Mutating a minibinder against a nuclear transport factor 2 family protein

The binder covered a surface formed by the N-terminal helix of the target and a neighbouring strand, where hydrophobic side chains lay among charged ones. The target was a nuclear transport factor 2 family protein from Pseudomonadota, and the binder was an 81-residue minibinder.

Target sequence: MYDSKKIIELVERYFDATYRGDVAQLRTVFDARATVVGEVNGQPYFKTIDEYLDGVASRKSPKEIGDNVVMELLALDVQGNIAIAKLHVRMLGFNYYNYFTIIRQRDTWLVITKTLTNVK

Starting binder sequence: MTVDASSVRAVLGRDLVSDDPDRPYAVLEPRLDGEPYRVTVEGVAPGDRVSVVLERDGDELAVDVLLNGRVRPARVRIERL

Structure prediction before any mutation:
Amino acid sequence: MYDSKKIIELVERYFDATYRGDVAQLRTVFDARATVVGEVNGQPYFKTIDEYLDGVASRKSPKEIGDNVVMELLALDVQGNIAIAKLHVRMLGFNYYNYFTIIRQRDTWLVITKTLTNVK
Amino acid sequence: MTVDASSVRAVLGRDLVSDDPDRPYAVLEPRLDGEPYRVTVEGVAPGDRVSVVLERDGDELAVDVLLNGRVRPARVRIERL
């Protein structure tokens, strides 16, 4: 399977797991060393992957509240064993843009950094 | 001048381009490793955002179509320009 298809599958798994609030599935998307960084409502944001996933577990998912979401892959670039992906996620009253940095570990692609902001 | 991706580039969609409202299609002109391609995607609706991801492995070329940021099976034609 092409690397681009594997990375698209990774992003689609992120979207589905996020929609359902499925922490176990989300953990398969991220490297154990991953960080989630950036800003939310203009305030600095930094979480380890474990802290990020605890946050997901602690709130109702978009599916549980019947939220109307937007989840889109806007751009993908792959070079050797690294990649970037640009995502648009509108959910839970927020309009997020997420930039993923992605690394290949053996035959598995994993997100190493999620950089986020929200806009109006 | 484009950034040369050695294997993969996502090309964000353009507005639907069609001469025939009964046969909607989109035309994209991505570059892969500096080489231009023309990709025609059929069966898209007016207002769809269409993008393609190309990857080359030797003499093989793979294409994925994204409609509104999600992968979808689609009928495509690819020409190297």

Every structure and every effect on binding described here was a computational prediction, with nothing measured. Each round was compared with the parent sequence, meaning the best design up to that point.

Round 1. Versus the parent sequence, Val53Ala was predicted to bind worse. Val53, on the binder's fourth strand, had rested against Ile8 of the target helix. Alanine was probably too short to fill that space, although the variant had no reliable placement to confirm this.

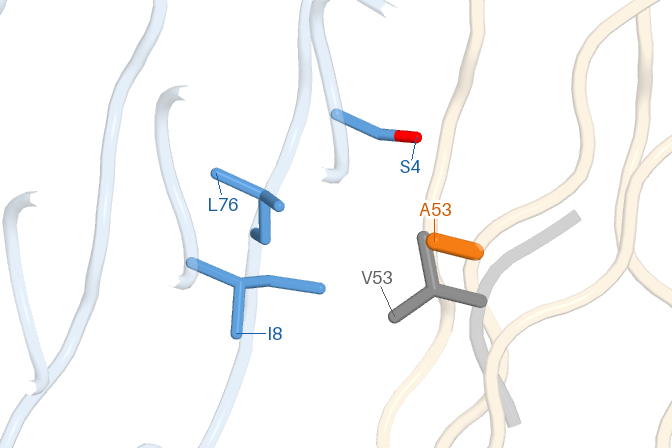
Val53Ala near target Ser4, Ile8 and Leu76, with the old side chain gray, the new one orange and target residues blue. In every panel, a dashed line is a polar contact in that particular model; some don't hold up in repeat predictions, and the text doesn't count them.

Round 2. Val8Asn, Val53Phe and Ala62Val were worth noting because together they impaired predicted binding. Binder loop residue Val8 had touched target Ser4, Leu76 and Val78, while Val53 met target Ile8 and fifth-strand Ala62 met target Tyr2. Polar asparagine may have suited its largely hydrophobic surroundings poorly, but the pose was uncertain and the effects could not be separated.

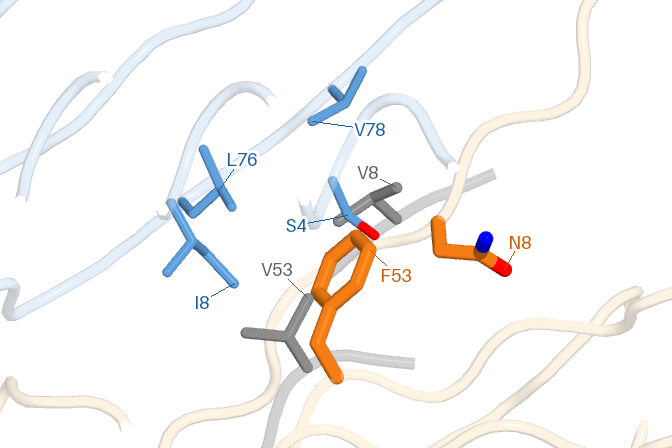
Val8Asn and Val53Phe with target Ser4, Ile8, Leu76 and Val78.

Round 3. When Val53Phe was applied alone, contact with the target was expected to weaken. No dependable pose emerged. Since both shrinking and enlarging the valine had lost, the space beside target Ile8 appeared to have a narrow tolerance for size.

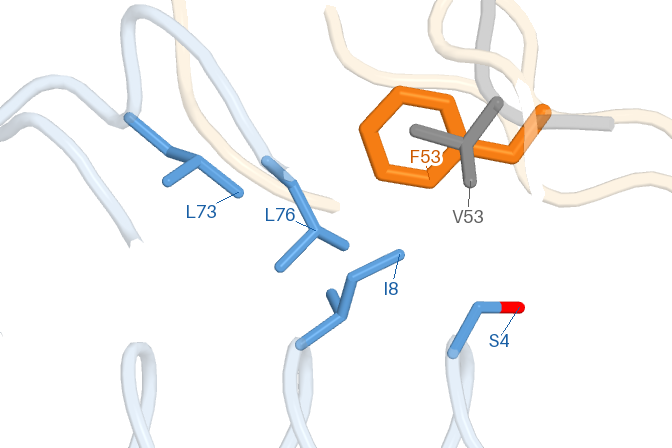
Val53Phe with target Ser4, Ile8, Leu73 and Leu76.

Round 4. Once Glu55Ile and Glu60Phe were made, the modelled grip was looser than the parent's. Fourth-strand Glu55 had hydrogen-bonded to target Ser4 and the backbone of Asp3 and Ser4, and fifth-strand Glu60 to target Tyr2. Neither hydrophobic replacement could supply those bonds, a possible reason for the loss.

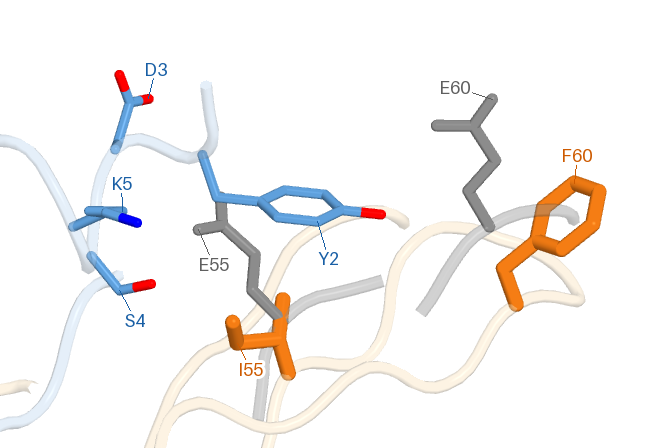
Glu55Ile and Glu60Phe with target Tyr2, Asp3, Ser4 and Lys5.

Round 5. Next came Glu55Val with Ala62Ile. The pair hurt predicted binding. It removed the glutamate's hydrogen bonds at the start of the target helix and enlarged the side chain beside target Tyr2. The branched replacements may have fitted poorly, but their contacts were unresolved. The starting design remained the parent sequence.

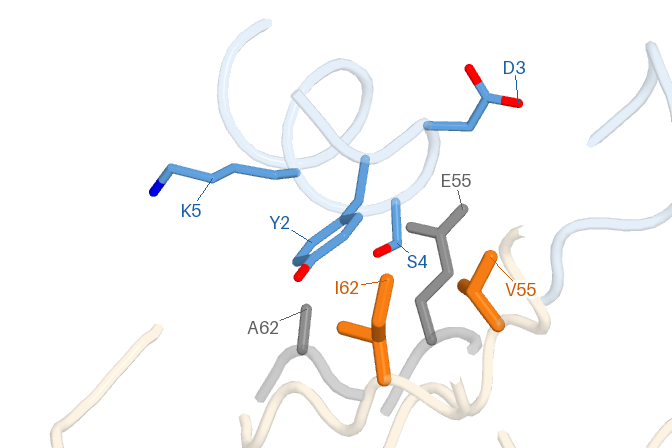
Glu55Val and Ala62Ile with target Tyr2, Asp3, Ser4 and Lys5.

Round 6. Compared with the parent sequence, Ala62Phe was predicted to bind better. Position 62 still lay against target Tyr2, and an aromatic ring plausibly offered the tyrosine more surface than a methyl group had. Tyr2 lost its contacts with binder Asp57 and Glu60 but gained a hydrogen bond with binder Asp64, while binder Val53 now also reached target Leu76. The mutation was carried forward.

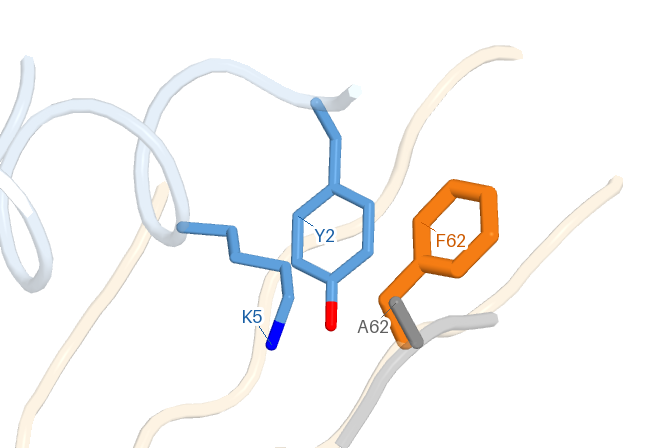
Ala62Phe with target Tyr2 and Lys5.

Round 7. Val11Phe merited a look because it impaired computed binding. Val11, on the binder's first strand, had only grazed target Leu76, and phenylalanine found no lasting contact at all. The added bulk apparently bought no interface, and valine stayed.

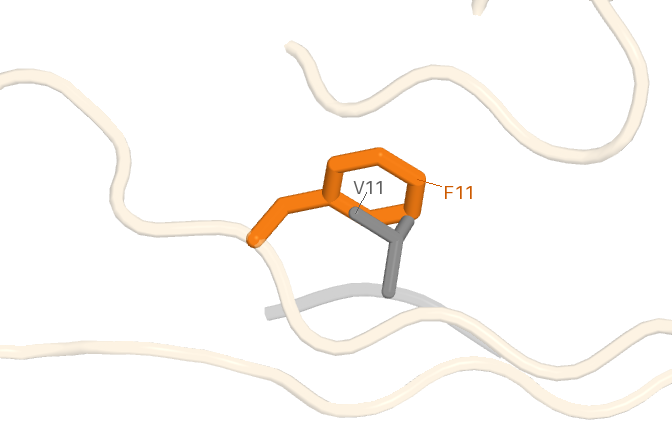
Val11Phe, with the old binder laid onto the new pose and no target residue close enough to draw.

Round 8. With Met1Gln, Val8Leu and Arg9Ser applied, contact was expected to weaken greatly. In the binder, Met1 had no stable partner, Val8 had brushed target Asp77 and Val78, and first-strand Arg9 had leaned on Val78. Losing the long arginine side chain may have mattered, but no mutation was isolated and the variant could not be placed reliably.

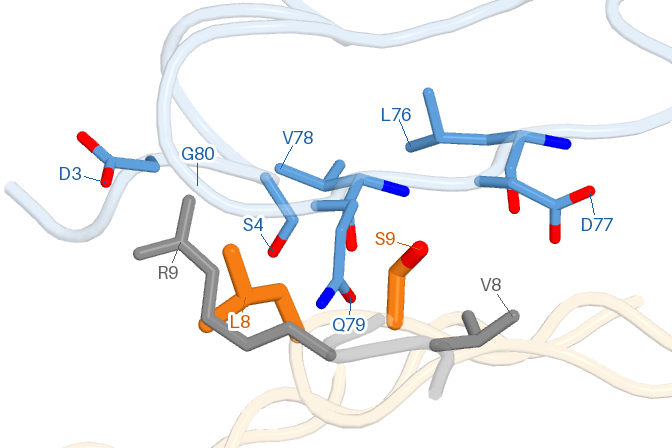
Arg9Ser and Val8Leu, laid onto the earlier pose, with target residues including Asp77, Val78 and Gln79.

Round 9. After Ala10Glu, Arg49Gln and Val63Thr were made, the binder was predicted to hold far more loosely. Its loop residue Arg49 had formed a salt bridge with target Glu72, which neutral glutamine could not preserve. Binder strand residues Ala10 and Val63 had lightly touched target Leu76 and Tyr2, respectively. The lost charge pair and a new charge near leucine were both plausible causes.

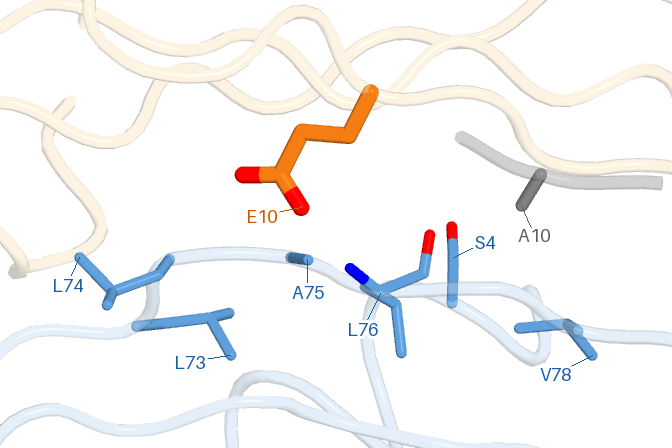
Ala10Glu, laid onto the earlier pose, with target residues including Ala75, Leu76 and Val78.

Round 10. This round tested Met1Trp with Val11Leu. The pair hurt predicted binding badly. Binder Met1 had made no consistent contact and Val11 had only skimmed target Leu76, so the contacts did not explain a loss this large.

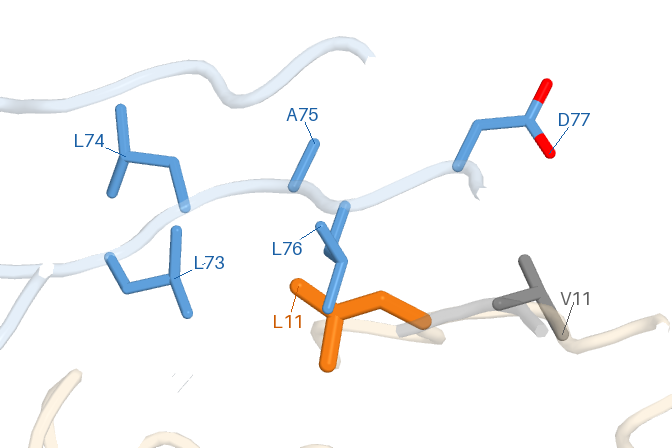
Val11Leu with the target strand from Leu73 to Asp77.

Round 11. Against the parent sequence, Val8Phe, Arg9Lys and Arg49Asn were predicted to bind far worse. Binder positions 8 and 9 had lain beside target Val78, and their new contacts were uncertain. As in round 9, the arginine paired with target Glu72 was removed, which suggested, without proving, that the salt bridge mattered. The parent sequence still carried only Ala62Phe.

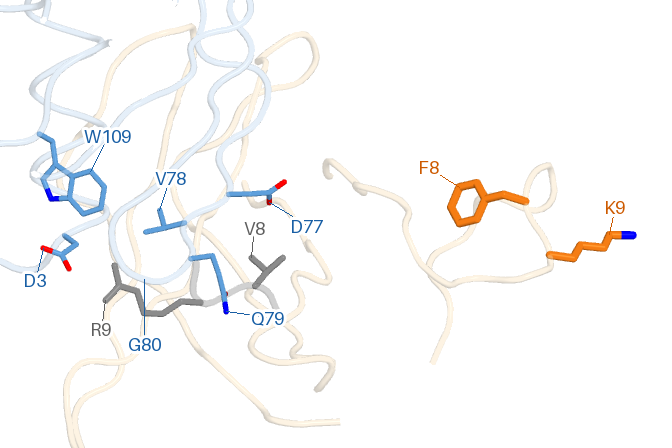
Arg9Lys and Val8Phe, laid onto the earlier pose, with target residues including Val78, Gln79 and Trp109.

Round 12. Arg14Ala with Glu55Ala was worth noting because it improved predicted binding. Position 14, on the binder's first strand, had no persistent target contact before or after. Ala55 only brushed target Ser4, giving up the glutamate's hydrogen bonds but also removing a negative charge near target Asp3. Elsewhere, binder Arg9 gained a hydrogen bond to target Gln79. Relief of repulsion may have helped, yet isoleucine and valine had also removed that charge in losing variants, so size or the accompanying changes presumably mattered too. Both mutations were kept.

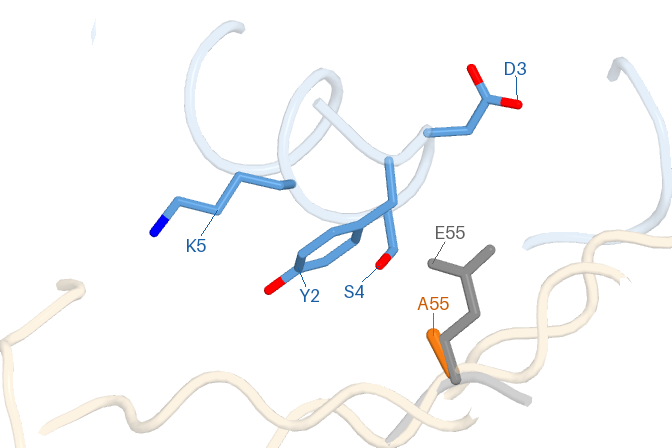
Glu55Ala with target Tyr2, Asp3, Ser4 and Lys5.

Round 13. When Val53Leu and Arg70Asn were applied, contact was expected to weaken sharply. Binder Val53 had fitted against target Ile8 and Leu76. Binder loop residue Arg70 had lain along Glu12 and Phe15 of the target helix, forming a salt bridge with Glu12. Asparagine lacked that reach and charge, and leucine may have crowded its site.

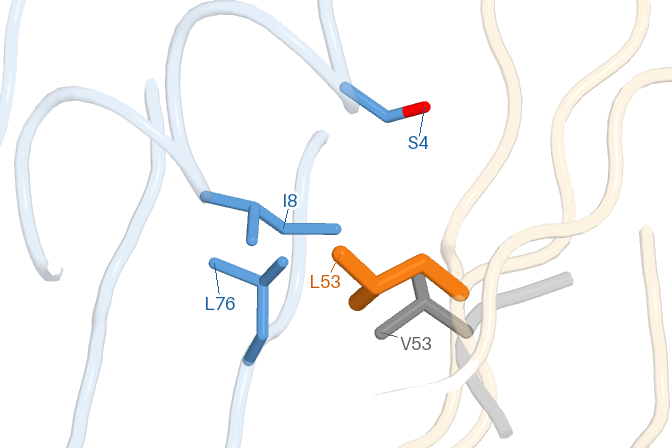
Val53Leu, laid onto the earlier pose, with target Ser4, Ile8 and Leu76.

Round 14. Once Val53Met and Gly69Phe were made, the modelled grip was far looser. The binder shifted to a different pose, with Met53 on target Phe15 and Leu73, and Phe69 on target Tyr19, Val69 and Met71. The backbone hydrogen bond between binder loop residue Gly69 and target Leu73 was gone. The larger side chains probably did not fit the earlier arrangement.

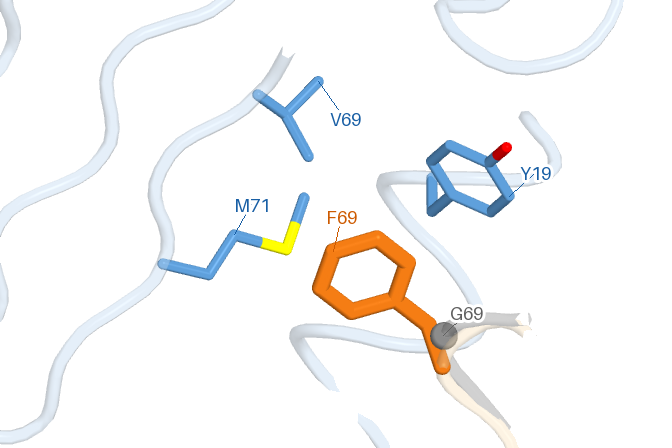
Gly69Phe with target Tyr19, Val69 and Met71, the old binder laid onto the new pose.

Round 15. Next came Asp57Ile with Phe62Tyr. Predicted binding suffered greatly. Fourth-strand Asp57 had sat near the like charge of target Asp3, so its removal was no obvious liability. The added hydroxyl at binder position 62 might have disturbed packing with target Tyr2, but without a trustworthy pose the cause stayed open. The parent sequence remained that of round 12.

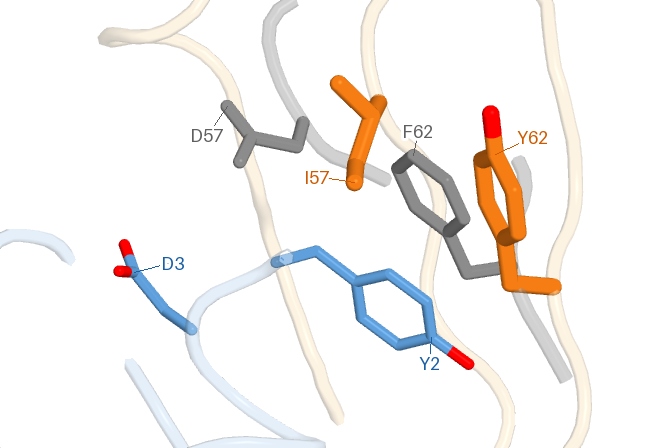
Asp57Ile and Phe62Tyr with target Tyr2 and Asp3.

Round 16. Versus the parent sequence, Val8Leu, Gly13Ala and Val71Leu were predicted to bind far better. Binder Val8 had by then been resting on target Asp3, whereas leucine reached hydrophobic Val78 and Trp109 and kept the backbone hydrogen bond with target Gly80. First-strand position 13 still had no stable contact. Binder loop residue Leu71 retained valine's packing on target Ile8 and Glu12 and its backbone hydrogen bond to Glu12. Leu8 offered the most visible explanation, but it was never tested alone and had been part of a large loss in round 8. All three mutations were carried forward.

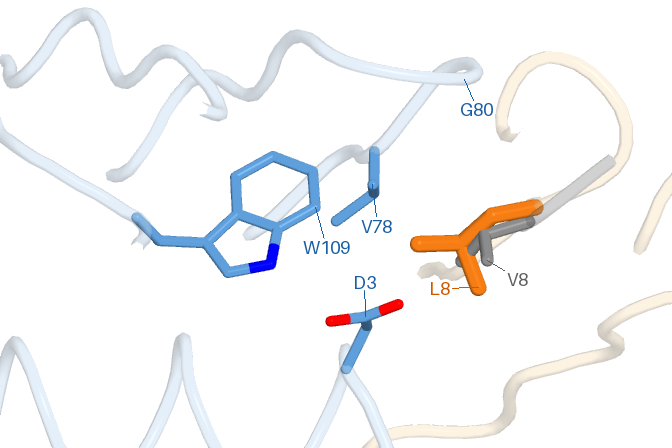
Val8Leu with target Asp3, Val78, Gly80 and Trp109.

Round 17. Ala55Met with Leu66Ile merited a look because it severely impaired computed binding. Binder Ala55 had just reached target Ser4, and fifth-strand Leu66 had pressed against target Leu73. Methionine may have crowded the start of the helix, or isoleucine's different branching may have spoiled the packing. The pose was uncertain, and neither mutation was kept.

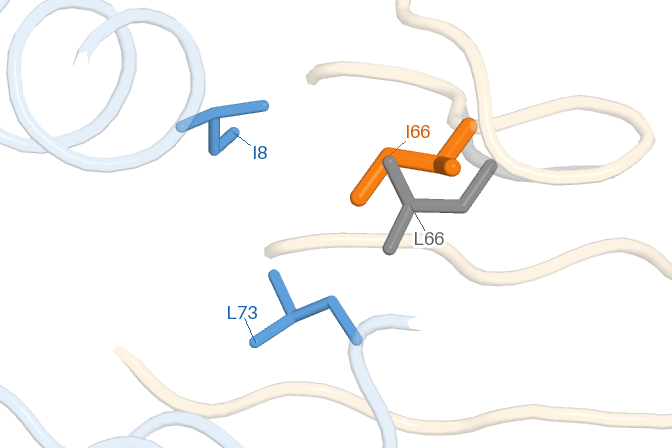
Leu66Ile with target Ile8 and Leu73.

The best design overall came from round 16 and was predicted to bind far better than the start, with a confidently modelled interface. It carried Val8Leu, Gly13Ala, Arg14Ala, Glu55Ala, Ala62Phe and Val71Leu.

Final binder sequence: MTVDASSLRAVLAADLVSDDPDRPYAVLEPRLDGEPYRVTVEGVAPGDRVSVVLARDGDELFVDVLLNGRLRPARVRIERL

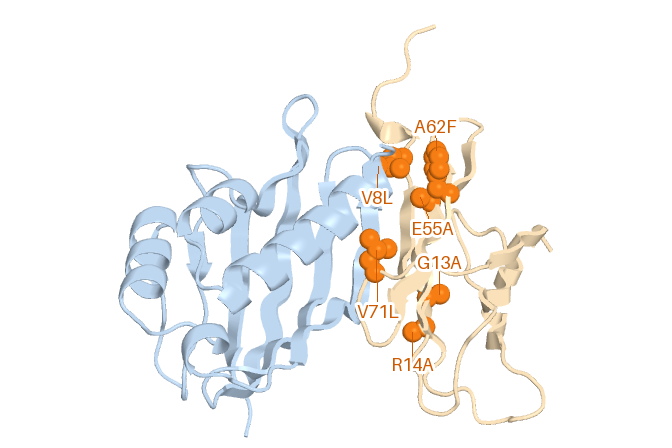
The final complex, with the target pale blue, the binder pale orange and side chains that differ from the start as orange spheres.

Along the target strand and the loop after it, the predictions favored backbone pairing supported by hydrophobic packing. Binder Leu8, Ala10, Leu12 and Gly69 hydrogen-bonded to the backbones of target Gly80, Val78, Leu76 and Leu73, respectively. The favored design placed leucine at position 8 against target Val78 and Trp109, valine at 53 against Ile8 and Leu76, leucine at 66 against Leu73, and leucine at 71 against Ile8. Phenylalanine at 62, against target Tyr2, was the only gain traced to a single mutation.

Around that core, the predictions favored complementary charges: binder Arg49 with target Glu72, binder Asp64 with target Lys5, and binder Arg70 with target Glu12 and Asp16. Small, neutral alanine suited position 55 in its combination. The clearest thing to avoid was resizing binder Val53. On the weaker evidence of combined mutations, the predictions also disfavored removing Arg49 or Arg70, placing larger hydrophobic residues at 55, and adding bulk at Gly69.